User: The target is a bacterial cyclic nucleotide-binding domain-containing protein, or possibly one domain of it. Where does this 76-residue minibinder sit on it?

Target: MQVQERLESQELFGFLLPKQIDSISNTAQDVRYKSGDIVYSQGEPAEFIYAVLEGEVMLRLPGKGGLSVPIDVATAGTMFGSCLCFDIATYSTTAQCTRDSKLLKIEAVAFKNLMDRDLRMGYSMQRRISSIYFKRYLDTMSKLQTMVMSLPVEAE

Starting binder: GKKERIKERVEIIKEIYRIFSRQFRQLIKRIEELIKSIKDPKSKKELEKQRKQLNQHMKDFYLLIVALIERQLEKR

The two are predicted to dock like this:
């Protein structure tokens, strides 16, 4: 299956014109991970963005003593690692596959340049990226509320 | 002890706030760049609506973070 055809079927890219999909396809690589694999760690240079084709990727804060604070879970049709599209130099979270996964790996600078040069594509992609981060924000608010309510403080 | 565990929880909450507030500010910055560049009035209006929504979400998030930290500190 061509990368172009898979991009056209994804919710994130399905509204783009064929030439816009071609531009993304020319800058994208298929990469595969096994369950448990780390795609990137918090603090690493944010050189790539990723779109999920298959599988599941957890975005988390690494904790001490095995603690992990999940921020979001990215599944097919979503993207993560868009730090350079937002002028953020390093990844804010660790991305870890929770299933065998197929991702599209896209150079963040190249993607930002496409959005800047094709303002219609840039507008459409910006709306989708903002929607992804709004959902992530809402999910994180819910998790924070649950975490505070479930923490044992009175168990001394 | 208990005071150390409460401090750790507060620091985690603060770190989450720093991450999301930085992400929201960068989203707003990118939207403002697009508003300057895009000529279509409907697209500008939609981007301005997104900017206002992001600013409101930042305020709501800040208030939630403050309330969560206060709840942690009220546990003796």
């Amino acid at each position: 299956m061509q990368v172009q055809e898979r991009l056209e079927s994804q919710e994130l890219f399905g509204f783009l014109l064929p030439k816009q999909i071609d531009s993304i396809s020319n800058t994208a690589q298929d990469v595969r991970y096994k369950s448990g694999d780390i795609v990137y760690s918090q603090g690493e240079p944010a050189e790539f963005i990723y779109a999920v084709l298959e599988g599941e990727v957890m975005l988390r804060l690494p904790g001490k003593g095995g603690l992990s604070v999940p921020i979001d879970v990215a599944t097919a049709g979503t993207m993560f690692g868009s730090c350079l599209c937002f002028d953020i130099a390093t990844y804010s979270t660790t991305a870890q596959c929770t299933r065998d996964s197929k991702l599209l790996k896209i150079e963040a600078v190249a993607f930002k340049n496409l959005m800047d040069r094709d303002l219609r594509m840039g507008y459409s992609m910006q709306r989708r990226i903002s929607s992804i981060y709004f959902k992530r924000y809402l999910d994180t608010m819910s998790k924070l509320q649950t975490m505070v309510m479930s923490l044992p403080v009175e168990a001394e | 002890g208990k005071k150390e565990r409460i401090k750790e929880r507060v620091e985690i909450i603060k770190e989450i706030y720093r991450i999301f507030s930085r992400q929201f500010r960068q989203l707003i910055k990118r939207i403002e760049e697009l508003i300057k560049s895009i000529k279509d009035p409907k697209s500008k209006k939609e981007l301005e609506k997104q900017r206002k929504q992001l600013n409101q979400h930042m305020k709501d998030f800040y208030l939630l973070i403050v309330a969560l930290i206060e709840r942690q500190l009220e546990k003796r």

Reply: Its two helices lie along the target's helical stretch from Leu119 to Val148, also reaching nearby strands and loops. All structures and effects here come from structure prediction, with no binding measurements behind them. Each candidate is compared with the parent, the best design so far.

User: Would the L64V candidate bind more weakly or more strongly than the parent?

Reply: Probably neither; the prediction is roughly equal. In the second helix, valine rests against target Met141 as leucine does. A backbone hydrogen bond between binder His57 and target Tyr137 disappears without evident cost. The parent stays.

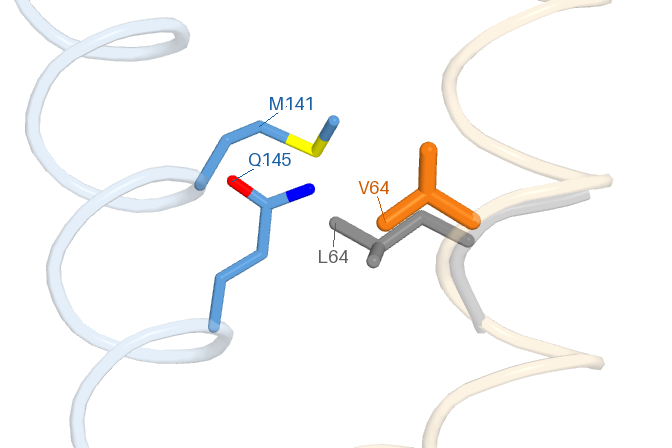
L64V beside target Met141 and Gln145, with the old side chain gray, the new one orange and target residues blue. Throughout, dashed lines are the polar contacts of just the one model drawn; the description keeps to bonds found in a majority of the models.

User: Is L47F better, worse or the same?

Reply: Worse, by prediction, so it is dropped. Leu47 in the binder's second helix leans on target Tyr123. The phenylalanine version cannot be placed reliably, which may mean a rigid ring fits poorly there.

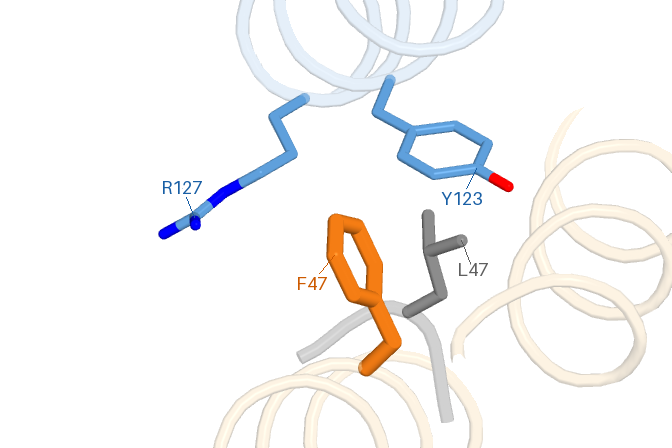
L47F with target Tyr123 and Arg127.

User: Could L64F boost affinity?

Reply: Yes, a boost is predicted, and this becomes the parent. Leucine touches target Met141, while phenylalanine reaches both Met141 and Leu144. Since valine makes no difference, the gain plausibly comes from covering nonpolar surface beyond the reach of either smaller residue.

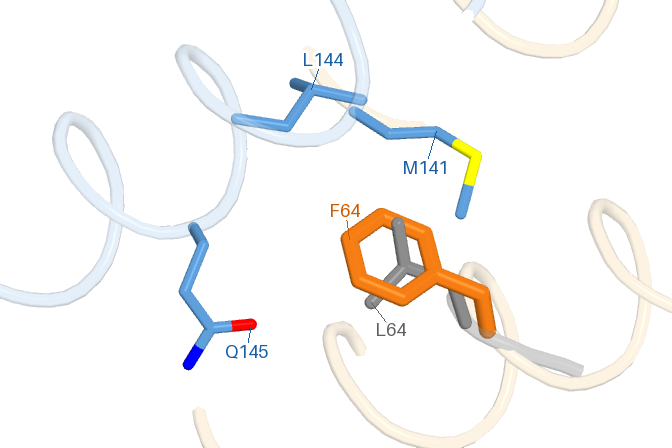
L64F with target Met141, Leu144 and Gln145.

User: Evaluate I19Q/L27D against the parent.

Reply: It is expected to underperform and is discarded. In the first helix, Ile19 contacts target Ser92, and Leu27 contacts target Ser130. The candidate has no dependable modelled arrangement. Stripping water from an amide or a charge may be costly here, but neither mutation can be blamed individually.

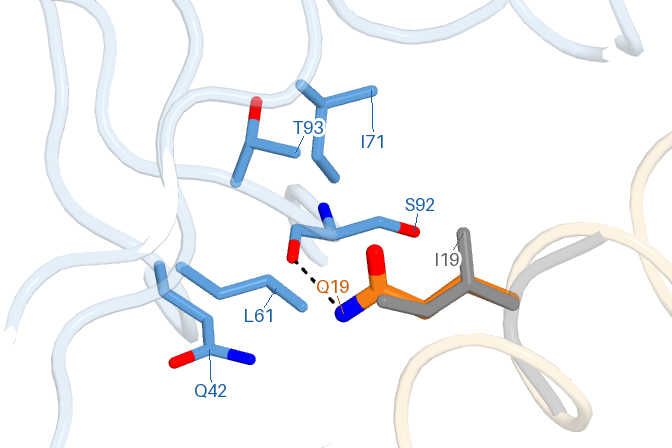
I19Q with target Gln42, Leu61 and Ser92.

User: Is the interaction likely to be reinforced by F20L/F61M?

Reply: No, it is predicted to stay about level, and the parent stands. Binder Phe20 spans target Ile71, Arg136, Tyr137 and Thr140; leucine keeps only Thr140. Binder Phe61 touches target Tyr137 and Met141; methionine keeps only Tyr137. New contacts from binder Ile13 to target Met147 and binder Ile65 to target Met141 may compensate.

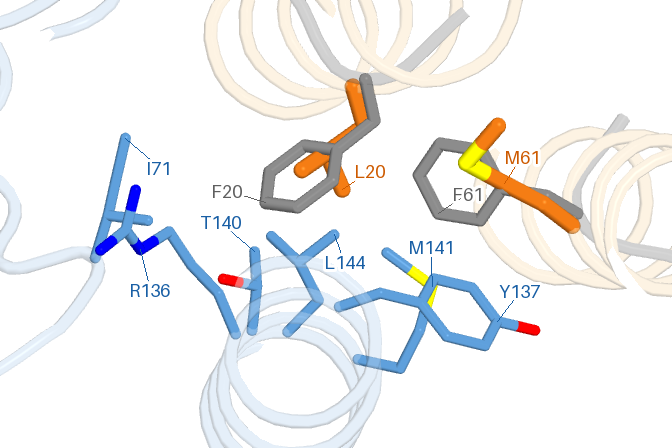
F20L/F61M with target Ile71, Tyr137, Thr140 and Met141.

User: Would R5V make binding weaker or stronger?

Reply: Neither, going by the prediction, so it is not kept. Arg5, early in the first helix, only grazes target Pro152. Valine brushes target Leu151, Pro152 and Ala155, apparently too lightly to matter.

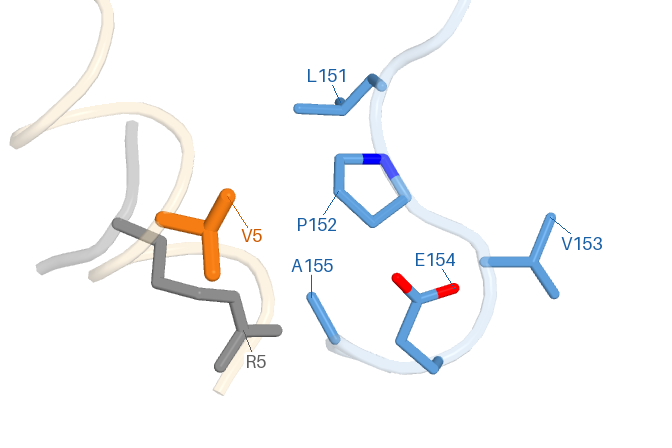
R5V with target Leu151, Pro152 and Ala155.

User: Is F20M better than the parent, worse or the same?

Reply: About the same in the model, so Phe20 stays. Of the ring's contacts, methionine retains only target Tyr137, while binder Ile31 gains target Gln126 and binder Lys75 bonds to the target's Val148 backbone. As with leucine, this suggests that the position can manage without an aromatic ring.

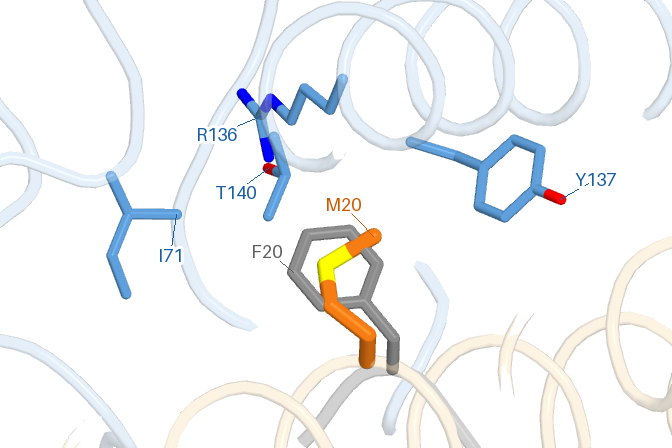
F20M with target Ile71, Arg136, Tyr137 and Thr140.

User: Could I38V raise affinity?

Reply: No, it is predicted to reduce binding and is dropped. Ile38, in the loop between the binder's helices, sits against target Tyr123. Valine, one carbon smaller, loses that contact and merely skims target Leu119. Other contacts shift too, but isoleucine's extra reach seems useful.

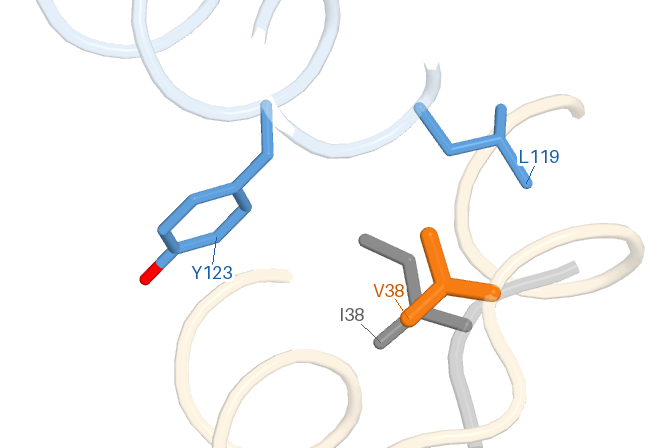
I38V with target Leu119 and Tyr123.

User: How does F20E compare with the parent?

Reply: It underperforms in the prediction, with no trustworthy placement, and is set aside. Binder Phe20 lies among target Ile71, Arg136, Tyr137 and Thr140. Given that leucine and methionine are tolerated, the likely problem is burying a charge, even with an arginine nearby.

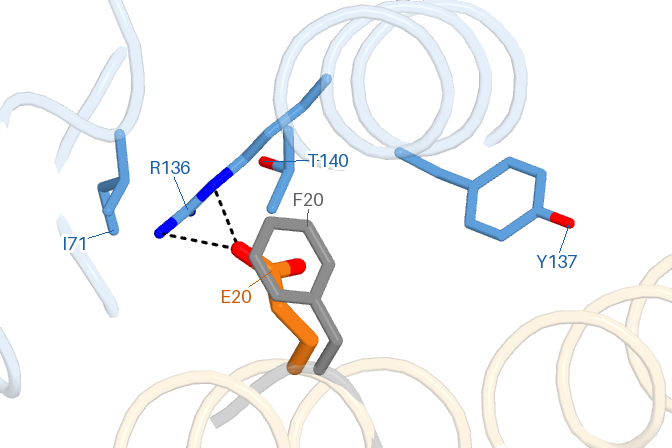
F20E with target Ile71, Arg136, Tyr137 and Thr140.

User: Is E15A likely to reinforce the interaction?

Reply: No, computed binding is about unchanged, and the parent remains. Glu15 in the first helix hydrogen-bonds to target Gln42 and rests on target Leu61. Alanine loses the bond and scarcely reaches Leu61. That bond may be worth little because water can satisfy both partners.

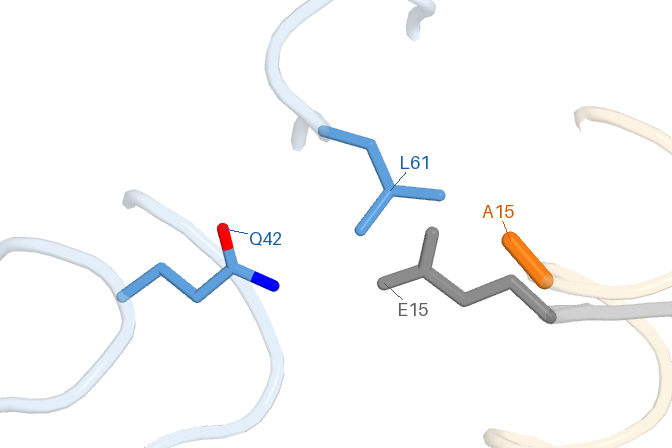
E15A with target Gln42 and Leu61.

User: Would the K2F candidate bind more weakly or more strongly?

Reply: More strongly, the model suggests, and it becomes the parent. At the binder's tip, lysine touches target Val153, whereas phenylalanine lies against target Pro152. Aromatic rings often pair well with proline. The Ile31 and Lys75 contacts seen with F20M also appear, but they bring no net gain in that candidate, so the ring is the likelier explanation.

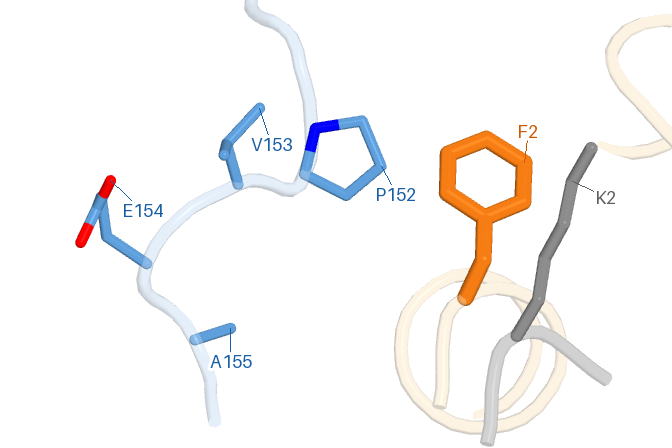
K2F with target Pro152 and Val153.

User: Does S37M come out better, worse or the same?

Reply: Better, as predicted, and it is carried forward. At the end of the first helix, both serine and methionine contact target Leu119. No new partner accounts for the gain, though a longer, nonpolar side chain plausibly suits leucine better than a hydroxyl does.

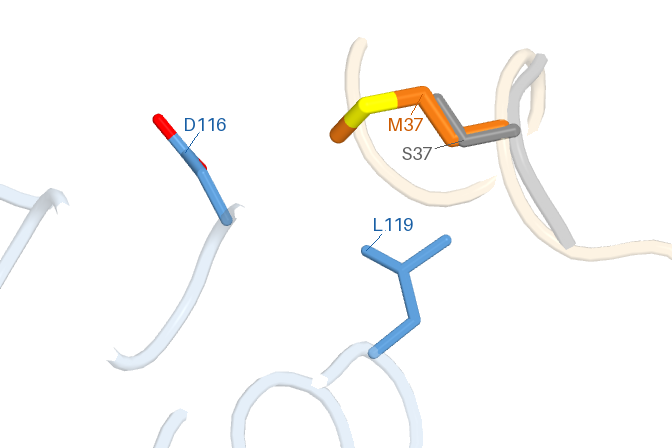
S37M with target Asp116 and Leu119.

User: Could R9K/Q26G boost binding?

Reply: No, binding is expected to stay level, so the parent holds. Binder Arg9 hydrogen-bonds to the target backbone at Met147, Ser150 and Leu151, while lysine simply leans on Leu151. Glycine gives up binder Gln26's packing against target Cys85 and Ile88. Binder Gln23 and Leu27 now meet Cys85, perhaps offsetting the losses.

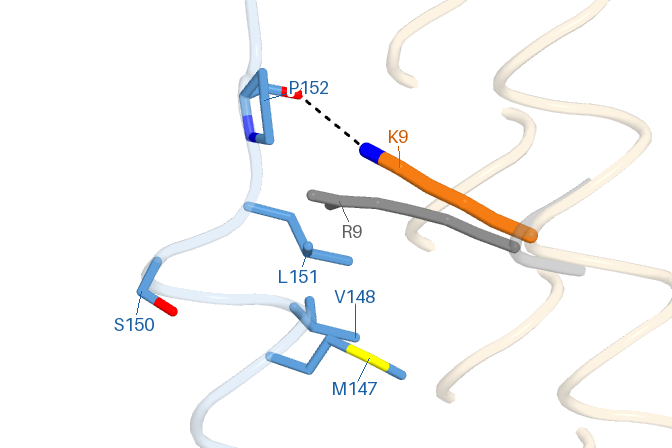
R9K with target Met147, Ser150 and Leu151.

User: Evaluate R5E/Q26G/S43E/L54H.

Reply: It is predicted to outperform the parent, and all four mutations are kept. In the second helix, Glu43 preserves serine's contact with target Tyr123 and adds a salt bridge to target Arg120. Binder His54 hydrogen-bonds to target Ser130, where leucine has no stable partner, and binder Gln50 bonds to that serine too.

In the first helix, Glu5 keeps target Pro152 but loses arginine's bond to the Val153 backbone, and Gly26 trades target Cys85 and Ile88 for a faint touch on Asp87. The new polar pairings may drive the gain, but no mutation is isolated.

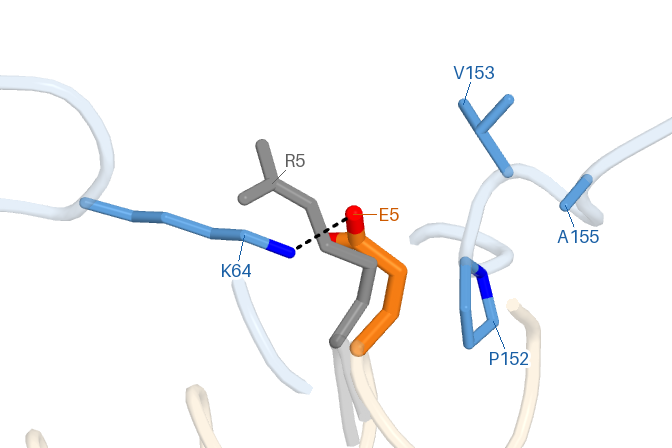
R5E with target Lys64, Pro152 and Val153.

User: Is the interaction likely to be reinforced by L68Y?

Reply: No, it is predicted to be severely undermined, so Leu68 stays. This second-helix leucine fits against target Leu144 and Val148. Tyrosine keeps only Val148, and binder Gln72 loses its packing there. The longer, polar-tipped ring probably fits this nonpolar patch badly.

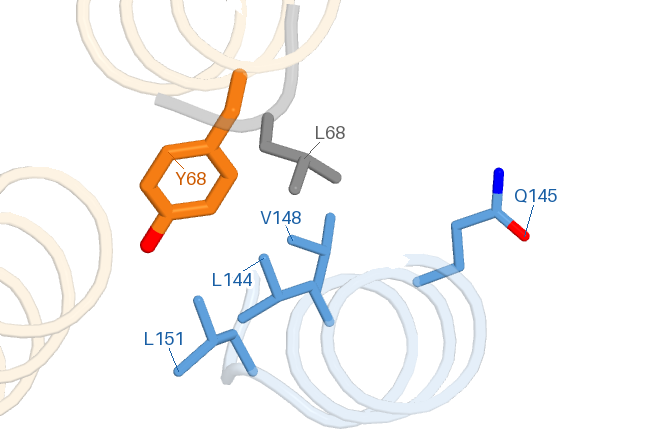
L68Y with target Leu144, Gln145 and Val148.

User: Would S21D/M58K weaken or strengthen binding?

Reply: Strengthen it, according to the prediction, and both mutations join the parent. Neither position touches the target consistently, before or after. Binder Lys29 gains packing against target Asp87, but the contacts do not really explain the result.

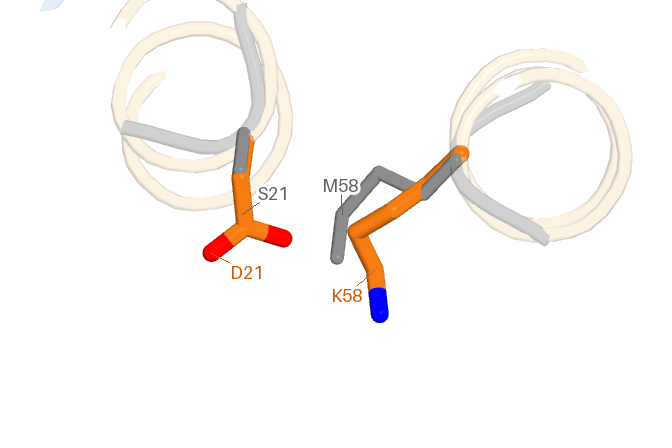
S21D/M58K, with no target residue near enough to be drawn.

User: Is I16V better, worse or the same?

Reply: The same, roughly, as computed, so it is not adopted. Ile16 in the first helix touches target Leu61 and Leu144; valine exchanges Leu61 for Ile71, one nonpolar partner for another. Binder Phe61 also loses target Leu144 with no apparent penalty.

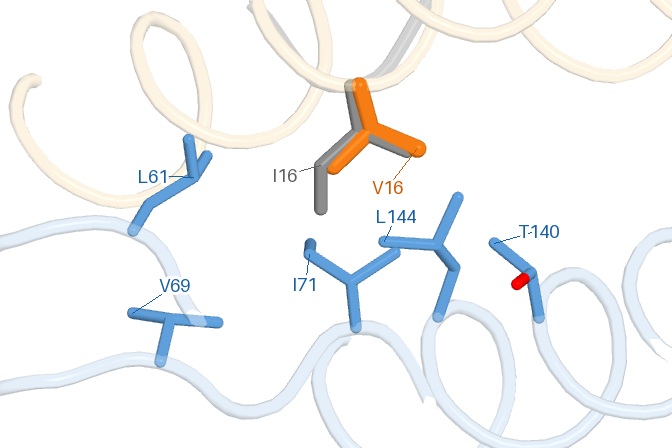
I16V with target Leu61, Ile71 and Leu144.

User: Could F61Y increase affinity?

Reply: No, predicted binding falls sharply, and Phe61 stays. In the second helix, tyrosine keeps target Tyr137 and Met141 but loses Leu144. That loss is harmless with I16V, and methionine is tolerated here alongside F20L, so the likelier cause is the added hydroxyl sitting in tight, nonpolar surroundings.

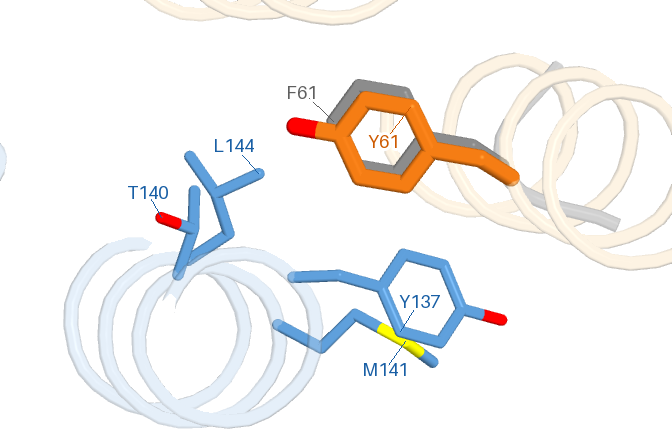
F61Y with target Tyr137, Met141 and Leu144.

User: Which design is best overall?

Reply: The one carrying K2F/R5E/S21D/Q26G/S37M/S43E/L54H/M58K/L64F. It is predicted to be far better than the starting binder, with a confidently modelled interface.

Final binder: GFKEEIKERVEIIKEIYRIFDRQFRGLIKRIEELIKMIKDPKEKKELEKQRKQHNQHKKDFYLFIVALIERQLEKR

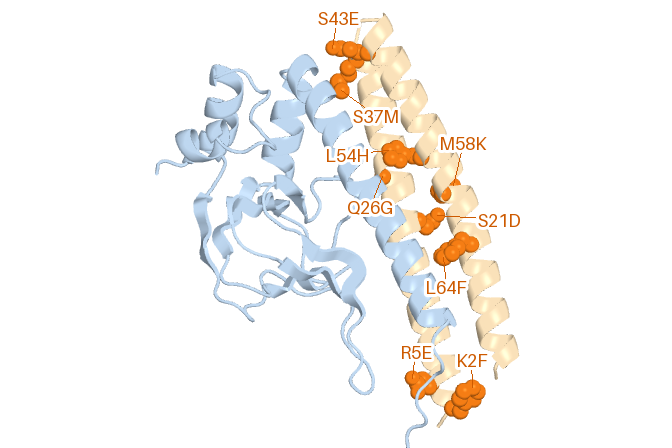
The whole final complex, with the target pale blue, the binder pale orange and side chains that differ from the start as orange spheres.

User: What does this target want from a binder?

Reply: The predictions favor a nonpolar face against target Tyr137, Met141, Leu144 and Val148. On the binder, that means phenylalanine at 64, leucine at 68, and hydrophobic residues at 20 and 61, where phenylalanine serves but has tolerated substitutes. Around target Leu119 and Tyr123, they favor binder Met37, Ile38 and Leu47, and beside target Pro152, a ring at binder position 2.

Binder Glu43 and His54 are favored only as part of a group, with the bond from His54 to target Ser130 persisting in the final model. Binder Asp21 and Lys58 help as a pair, for unclear reasons, while positions 15 and 16 tolerate smaller side chains.

The predictions argue against glutamate at binder position 20, the polar pair I19Q/L27D, phenylalanine at 47, shortening Ile38 and, most strongly, tyrosine at 61 or 68.